Researcher: The target is 2-C-methyl-D-erythritol 4-phosphate cytidylyltransferase from Flavobacteriia.

Target sequence: MLTFIITAGGIGKRMGGLIPKQFLLLNDKPILMHTIERIHAFDTSAQLIVTLPADYLKDWTEMCEKYVFQIKHEIISGGEERFDSIKNALEKATGDWIAVHDGVRPFVSQGVLTQLLLEVKKHRAVIPVIPVKESLRLVEGESSVAVPRSHYQIVQTPQIFEAKLLKKAYEQKYAATFTDDASVVESIGARIHLVSGNEENVKITNLLDLSVATIILKNWGTKSD

Starting minibinder sequence: MTKEEHFAMLRELVRRVFNGELTEEEIRRELAAILEIAKPLGIYRYEVLFYAQYMLMYLEANR

This is the structural model for those sequences.
């Protein structure tokens, strides 16, 4: 049984911390709804847990009524850090496999989701990555040196784990070195297996991203990659 | 007050926020006033927040 934890708990500092990015509209619907729909279409029986900042729980309920959004999901109030939001959600997660996914990533492909689920049964911890397409420089102070981009991968979500492993990893205290769920799990000694992600699976955070997302949405239609 | 006038108030608040003219407390107070005006106009809080975010992102993109 699969649980998806969809993280939408980030609180921006702009406008006094009042503007959650996941509520931005894409094609006249909130991005978070697109993301939930993508995940639900993959597995209609999966447990869906959505983390939101406490101040926006009522807003989300009102949006769901306005948009007649009927996909069943549990809502959990987020914590101070993303780490705390995931920790809170893990207390409610019942699946044998737990996927953690960014609420502002509506374009994970069905093929990537399928591969993630197949591989986690063999490897206990699996994440999607895509190649770096731009040249990279390592910067130290005022100096820099070219580095081989083929040795680096761009990390995406969902990141899928055996439930026992992920829950054990989240018993740790928060550390600033935890940059994603894989880094939390890796810190207790687990190996992270990589699968190919999809280029379209970007975080939507600005107007350029929204413009690109509109094109992606038009080209994908229902149930296509 | 009309929806147009409400949007104008919100746009001015966002401009002042973008330009660093307000403290966090002032922002919260001004936004609360705009939200009270929004209620009789049938504008939900999340809609006001959407528009504010779009306006702020627009200003940032044109900086």
């Amino acid at each position: 049984m699969l649980t998806f934890i969809i993280t939408a708990g980030g609180i921006g500092k702009r406008m006094g911390g009042l503007i959650p990015k996941q509520f931005l509209l894409l094609n006249d619907k909130p991005i978070l709804m697109h993301t939930i729909e993508r995940i639900h279409a993959f597995d209609t029986s999966a447990q869906l847990i959505v983390t939101l900042p406490a101040d926006y729980l009522k807003d989300w309920t009102e949006m769901c009524e306005k948009y007649v959004f009927q996909i069943k999901h549990e809502i959990i109030s987020g914590g101070e850090e993303r780490f705390d939001s995931i920790k809170n959600a893990l207390e409610k997660a019942t699946g044998d496999w737990i996927a953690v996914h960014d609420g502002v990533r509506p374009f994970v492909s069905q093929g990537v989701l399928t591969q993630l689920l197949l591989e986690v049964k063999k490897h206990r911890a699996v994440i999607p990555v895509i190649p770096v397409k731009e040249s990279l420089r390592l910067v130290e102070g005022e100096s820099s040196v070219a580095v081989p981009r083929s040795h680096y991968q761009i990390v995406q979500t969902p990141q899928i784990f055996e439930a026992k492993l992920l829950k054990k990893a989240y018993e740790q205290k928060y550390a600033a070195t935890f940059t994603d769920d894989a880094s939390v799990v890796e810190s207790i000694g687990a190996r992270i297996h990589l699968v190919s992600g999809n280029e379209e699976n970007v975080k939507i955070t600005n107007l350029l991203d929204l413009s690109v997302a509109t094109i992606i949405l038009k080209n994908w239609g229902t149930k296509s990659d | 007050m009309t929806k147009e006038e409400h949007f104008a108030m919100l746009r001015e608040l966002v401009r002042r926020v973008f330009n660093g003219e307000l403290t966090e407390e002032e922002i919260r107070r001004e936004l609360a006033a705009i939200l009270e005006i929004a209620k009789p106009l049938g504008i939900y809080r999340y809609e006001v927040l959407f528009y504010a975010q779009y306006m702020l992102m627009y200003l940032e993109a044109n900086r």

Modeller: Every structure and every effect on binding discussed here comes from computation, not from experiment.

Researcher: What does the binder substitution E24S do?

Modeller: The candidate is an equally good predicted binder. E24, in the binder's second helix, rests against the target's loop residue G16, while the shorter serine makes no lasting contact. That contact appears dispensable, and the parent sequence stays as it is.

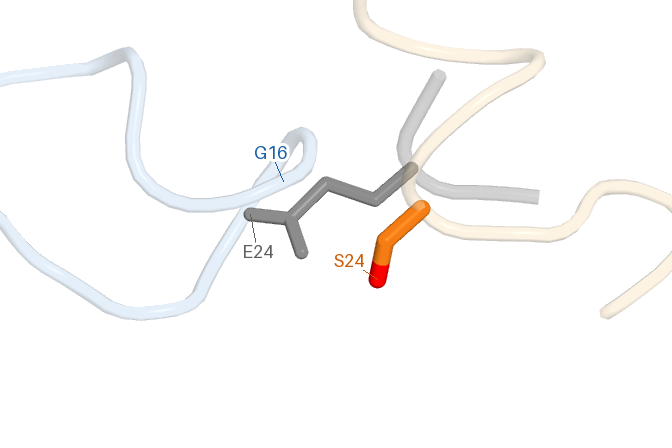
E24S beside target G16, with the old side chain in gray, the new one in orange and target residues in blue. The close-ups each come from a single predicted structure, whose polar contacts are dashed; the text counts only contacts that most of the models share.

Researcher: And I27V, in the same helix?

Modeller: Predicted binding is essentially unchanged, so it is not kept. Isoleucine lies against target M15, whereas valine meets target L18, and binder L56 picks up M15. One hydrophobic contact seems to stand in for another.

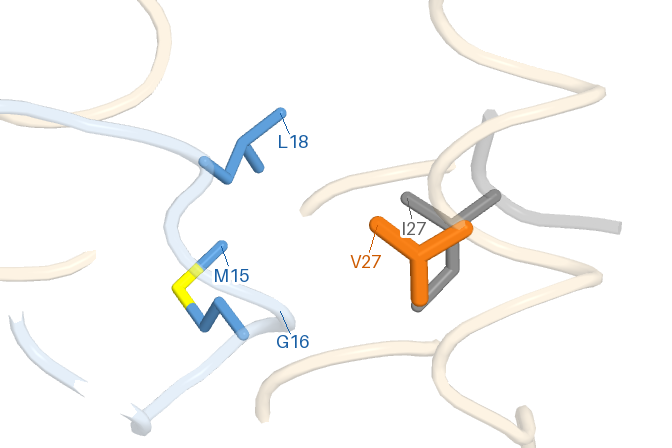
I27V with target M15, G16 and L18.

Researcher: What about Y46V, in the third helix?

Modeller: That makes a poorer predicted binder. The tyrosine lies across D59, E62 and M63 on a target helix, a span that valine is probably too short to cover. The candidate has no reliable pose, so its contacts are uncertain.

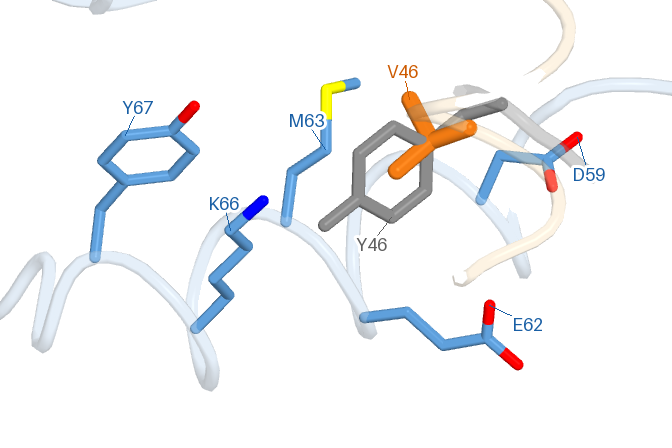
Y46V with target D59, E62, M63, K66 and Y67.

Researcher: How does E47G fare?

Modeller: It is a much poorer predicted binder. Binder E47 forms a salt bridge with target K66. Glycine removes the charge and also tends to loosen helices. Either could matter, but the model cannot place this candidate with confidence.

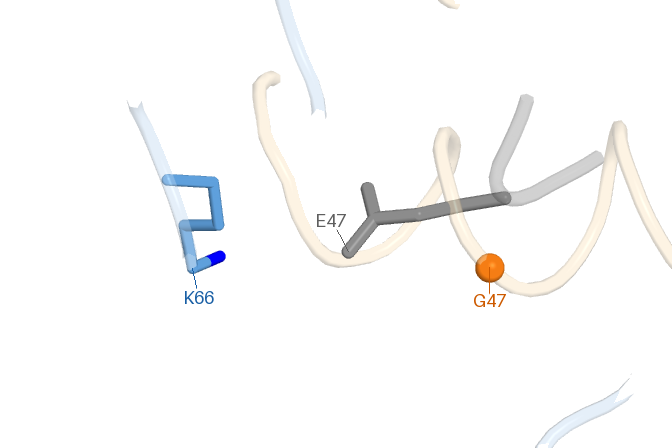
E47G laid onto the parent's pose, beside target K66.

Researcher: What happens with E60D?

Modeller: The candidate is level with the parent sequence as a predicted binder and is set aside. Late in the third helix, aspartate keeps the salt bridge to target R14 but loses glutamate's packing against it. Binder R63 comes near R14, a like charge, and binder E24 and L31 lose their contacts. Keeping the charge pair may be enough here.

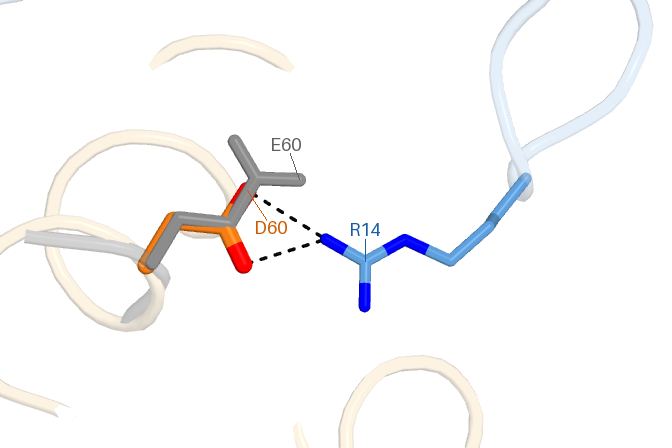
E60D with target R14.

Researcher: And I27Y?

Modeller: It is neither a better nor a poorer predicted binder, so isoleucine stays. The ring reaches target L18 as well as M15, but binder L31 loses L18 and binder L56 loses target R14. The gains and losses plausibly cancel.

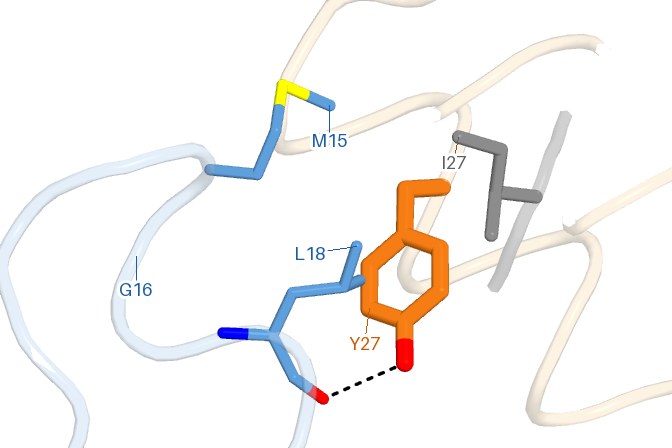
I27Y with target M15, G16 and L18.

Researcher: What does Y46R give?

Modeller: A far poorer predicted binder, with no trustworthy pose. Arginine might seem suited to target D59 and E62, but the tyrosine it replaces also covers target M63. I infer that a broad ring fits this surface better than a flexible, charged chain.

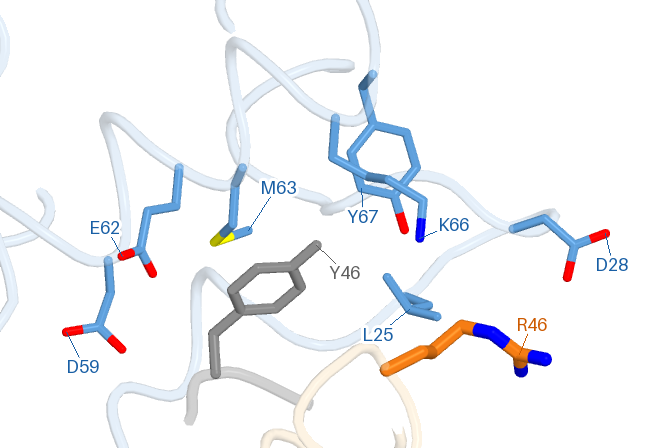
Y46R laid onto the parent's pose, with target L25, D28, D59, E62, M63, K66 and Y67.

Researcher: How about E47W?

Modeller: This candidate is a much poorer predicted binder, and its placement is uncertain. Tryptophan, like glycine, cannot form the salt bridge to target K66. Since a tiny and a bulky replacement both suffer, the lost acid is the likeliest common cause.

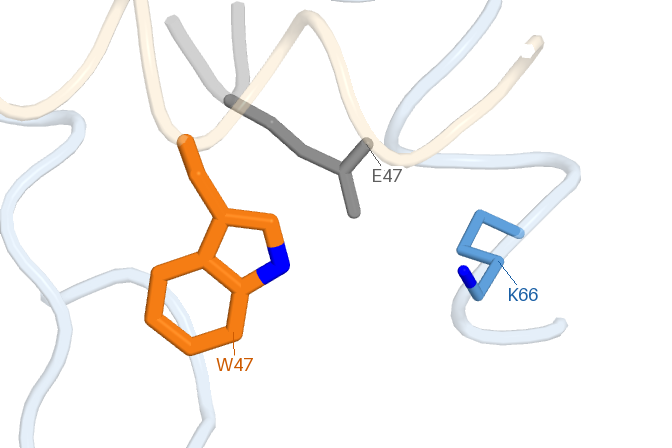
E47W laid onto the parent's pose, beside target K66.

Researcher: What about E12D, in the first helix?

Modeller: As a predicted binder it is about the same, and it is not adopted. Neither acid has a persistent contact with the target. Binder L49 gains a contact with target L18, to no evident benefit.

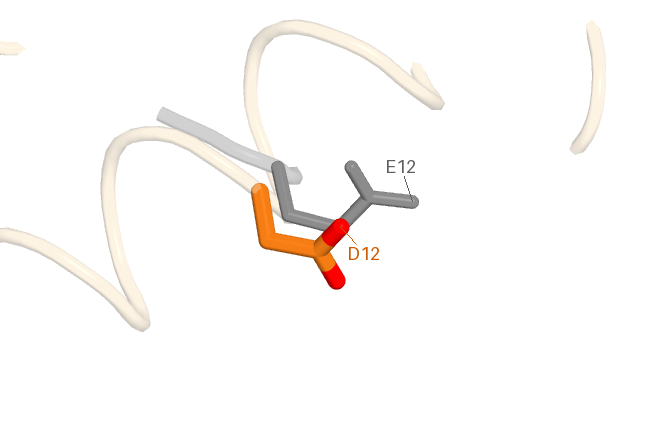
E12D, with no target residue close enough to draw.

Researcher: What comes of I27T?

Modeller: It is a better predicted binder and becomes the parent sequence. Threonine touches target M15 just as isoleucine does, and the gains lie elsewhere. Binder R28 hydrogen-bonds to the backbone of target G16 and leans on L18, while binder L49 meets target F23. Valine is similar in size and brings no gain, so the hydroxyl may help the helix settle against this loop, though no direct bond from it appears.

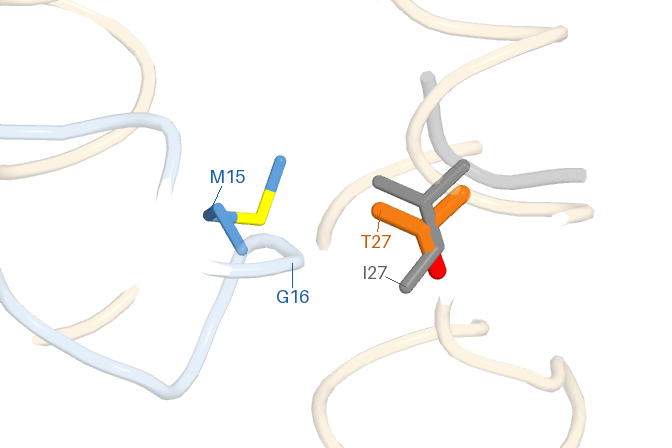
I27T with target M15 and G16.

Researcher: On that background, what does E60K do?

Modeller: The result is a poorer predicted binder. The salt bridge with target R14 disappears, and lysine only grazes target M15. Binder V14, V17 and T27 all lose M15 too. With aspartate tolerated, the likely trouble is a positive charge facing the arginine.

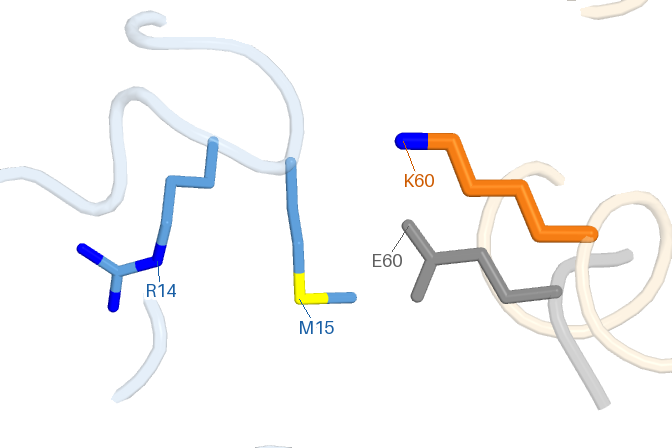
E60K with target R14 and M15.

Researcher: And its neighbour, A61G?

Modeller: That candidate is a poorer predicted binder. Alanine's methyl group sits against target L207, and glycine has nothing to put there. Binder F50 and M57 also lose target P30 and L210, respectively. Binder R45 gains packing on target D59, and binder Y54 a hydrogen bond to the backbone of target L25, but these apparently do not offset the lost hydrophobic contacts or a more flexible helix.

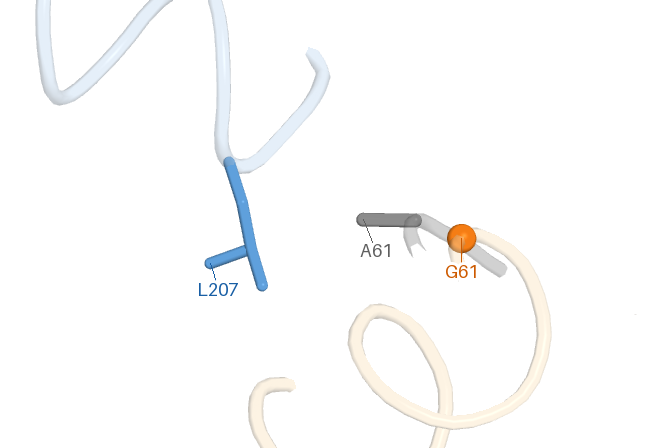
A61G with target L207.

Researcher: How does Y46K turn out?

Modeller: It is a far poorer predicted binder, with no dependable pose. In this parent the tyrosine covers target D59, E62, M63 and K66. Valine, arginine and lysine all fall short, which suggests the site needs the ring's shape and that a charge complementary to the acids cannot replace it.

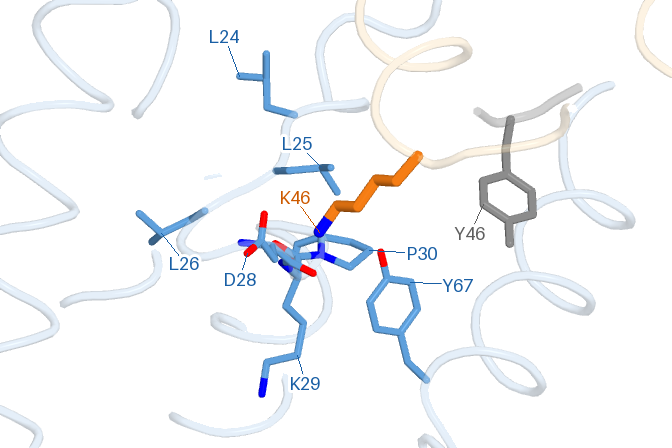
Y46K laid onto the parent's pose, with target L24, L25, L26, D28, K29, P30 and Y67.

Researcher: What about Y44F, in the loop before the third helix?

Modeller: It makes a poorer predicted binder. Phenylalanine lies against target E62 as tyrosine does, lacking only the hydroxyl. Binder R45 and E60 gain packing on target D59 and R14, respectively, but binder R28 lets go of target G16 and L18. That loss may matter, though the local contacts do not explain it.

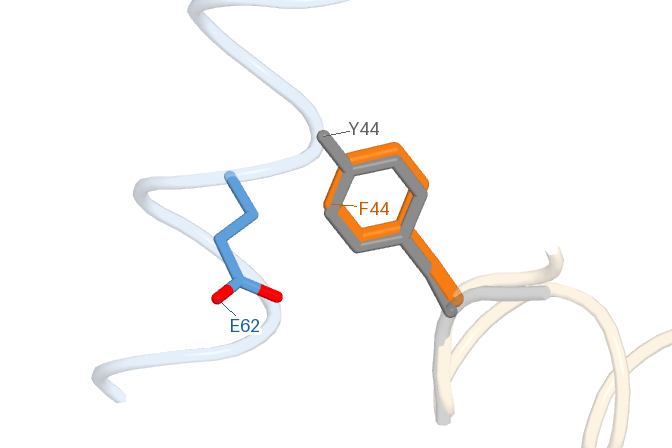
Y44F with target E62.

Researcher: And Y44H?

Modeller: Histidine gives a much poorer predicted binder. It trades packing on target E62 for a hydrogen bond, while binder L49, F50 and M57 lose target F23, P30 and L210, respectively. The new polar contact seems a poor exchange for hydrophobic packing across the interface.

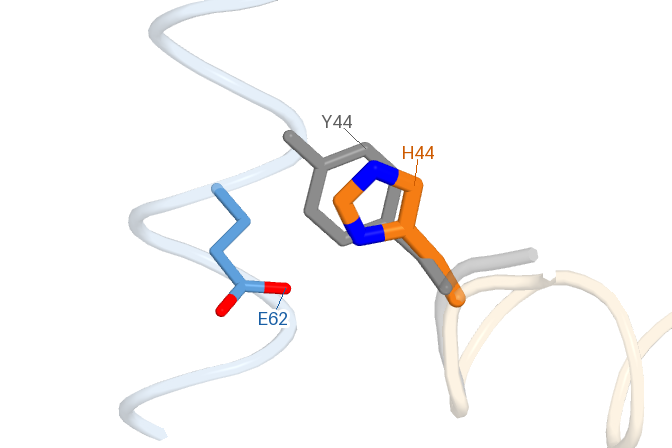
Y44H with target E62.

Researcher: What does Y44K do?

Modeller: The candidate is a far better predicted binder and takes over as the parent sequence, carrying I27T+Y44K. Lysine still lies against target E62, but the whole pose shifts. Binder V14, V17 and T27 leave target M15. V17 now meets target G16, T27 meets target L18, and binder F50 reaches target Y67. A flexible, positive side chain plausibly suits the acidic E62 better than the rings do, although the benefit may come largely from the new seating.

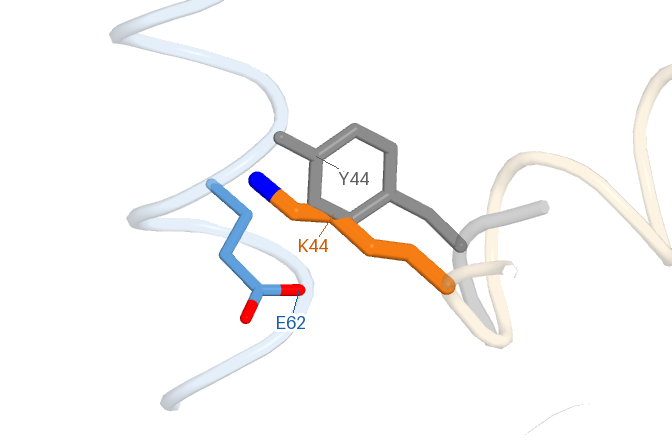
Y44K with target E62.

Researcher: What about L49W, in the third helix?

Modeller: This is a better predicted binder, and the substitution joins the parent sequence. Leucine touches only target I19 in this pose. Tryptophan keeps that contact and extends to target P20, F23, Y56 and D59. Binder V14 also gains target L18, and binder A52 gains I19. The large indole probably fills a mostly hydrophobic hollow between the target's loop and helices that leucine leaves partly empty.

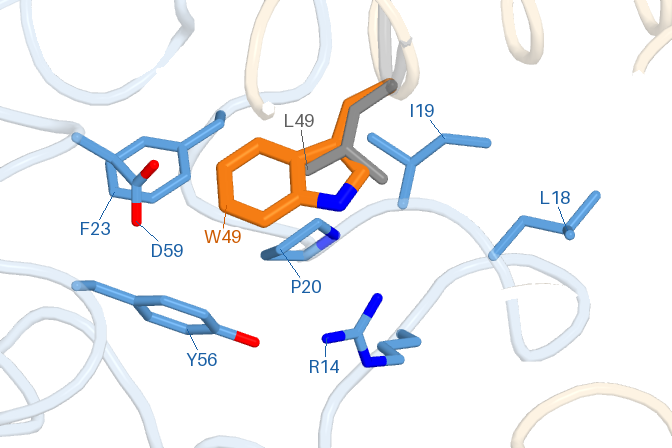
L49W with target R14, L18, I19, P20, F23, Y56 and D59.

Researcher: And L13D, in the first helix?

Modeller: It is a comparable predicted binder and is not carried forward. Leucine touches target L18, while aspartate makes no steady contact. Binder V14, V17, T27 and L31 also surround L18 in the parent sequence, which may make L13 redundant.

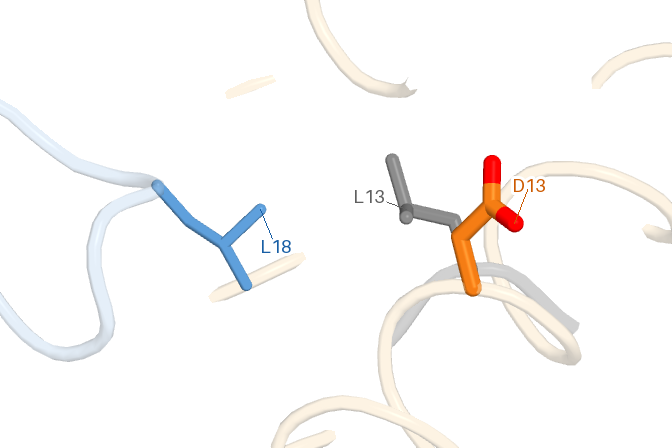
L13D with target L18.

Researcher: Which design is best overall?

Modeller: The one with I27T+Y44K+L49W. It is a far better predicted binder than the starting design, and its interface is modelled with confidence.

Final sequence: MTKEEHFAMLRELVRRVFNGELTEEETRRELAAILEIAKPLGIKRYEVWFYAQYMLMYLEANR

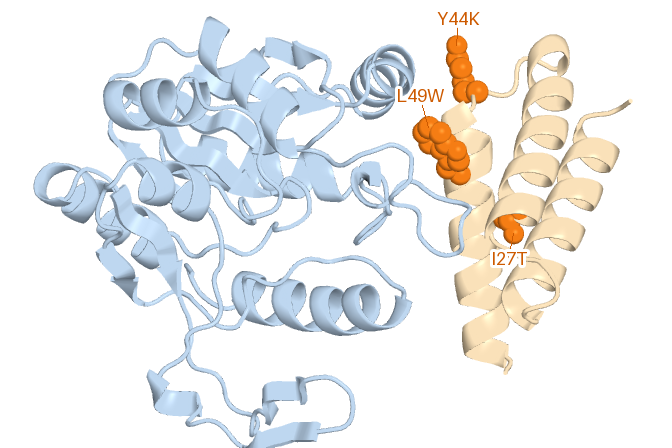
The final complex, with the target in pale blue, the binder in pale orange and the side chains that differ from the start as orange spheres.

Researcher: What does this target want from a binder?

Modeller: The predictions favor a third helix that combines aromatic packing with charge pairing. At binder position 49 they favor a large aromatic, with tryptophan covering target I19, P20, F23, Y56 and D59. At 46 they favor tyrosine, lying across target E62, M63 and K66. Just ahead of the helix they favor lysine at 44, which forms a salt bridge with target E62 in the final model. The first two helices gather around the target's G16 to L18 loop, where threonine is the preferred residue among those tried at 27.

Other contacts support the final model without having been tested by substitution. Binder R45 pairs with target D55 and D59, and binder F50 sits against target L25, M63 and Y67. Binder Q53 hydrogen-bonds to the backbone of target L25, and binder Y54 to target D28.

The predictions argue against valine or a basic residue at binder position 46, phenylalanine or histidine at 44, and glycine at 61. They also favor keeping the acids at 47 and 60, with a caveat: those positions are tested only before the pose shifts, and in the final model neither keeps its original salt bridge, with E60 resting on target L207 instead. Positions 12, 13 and 24 tolerate the substitutions tried, with no predicted gain.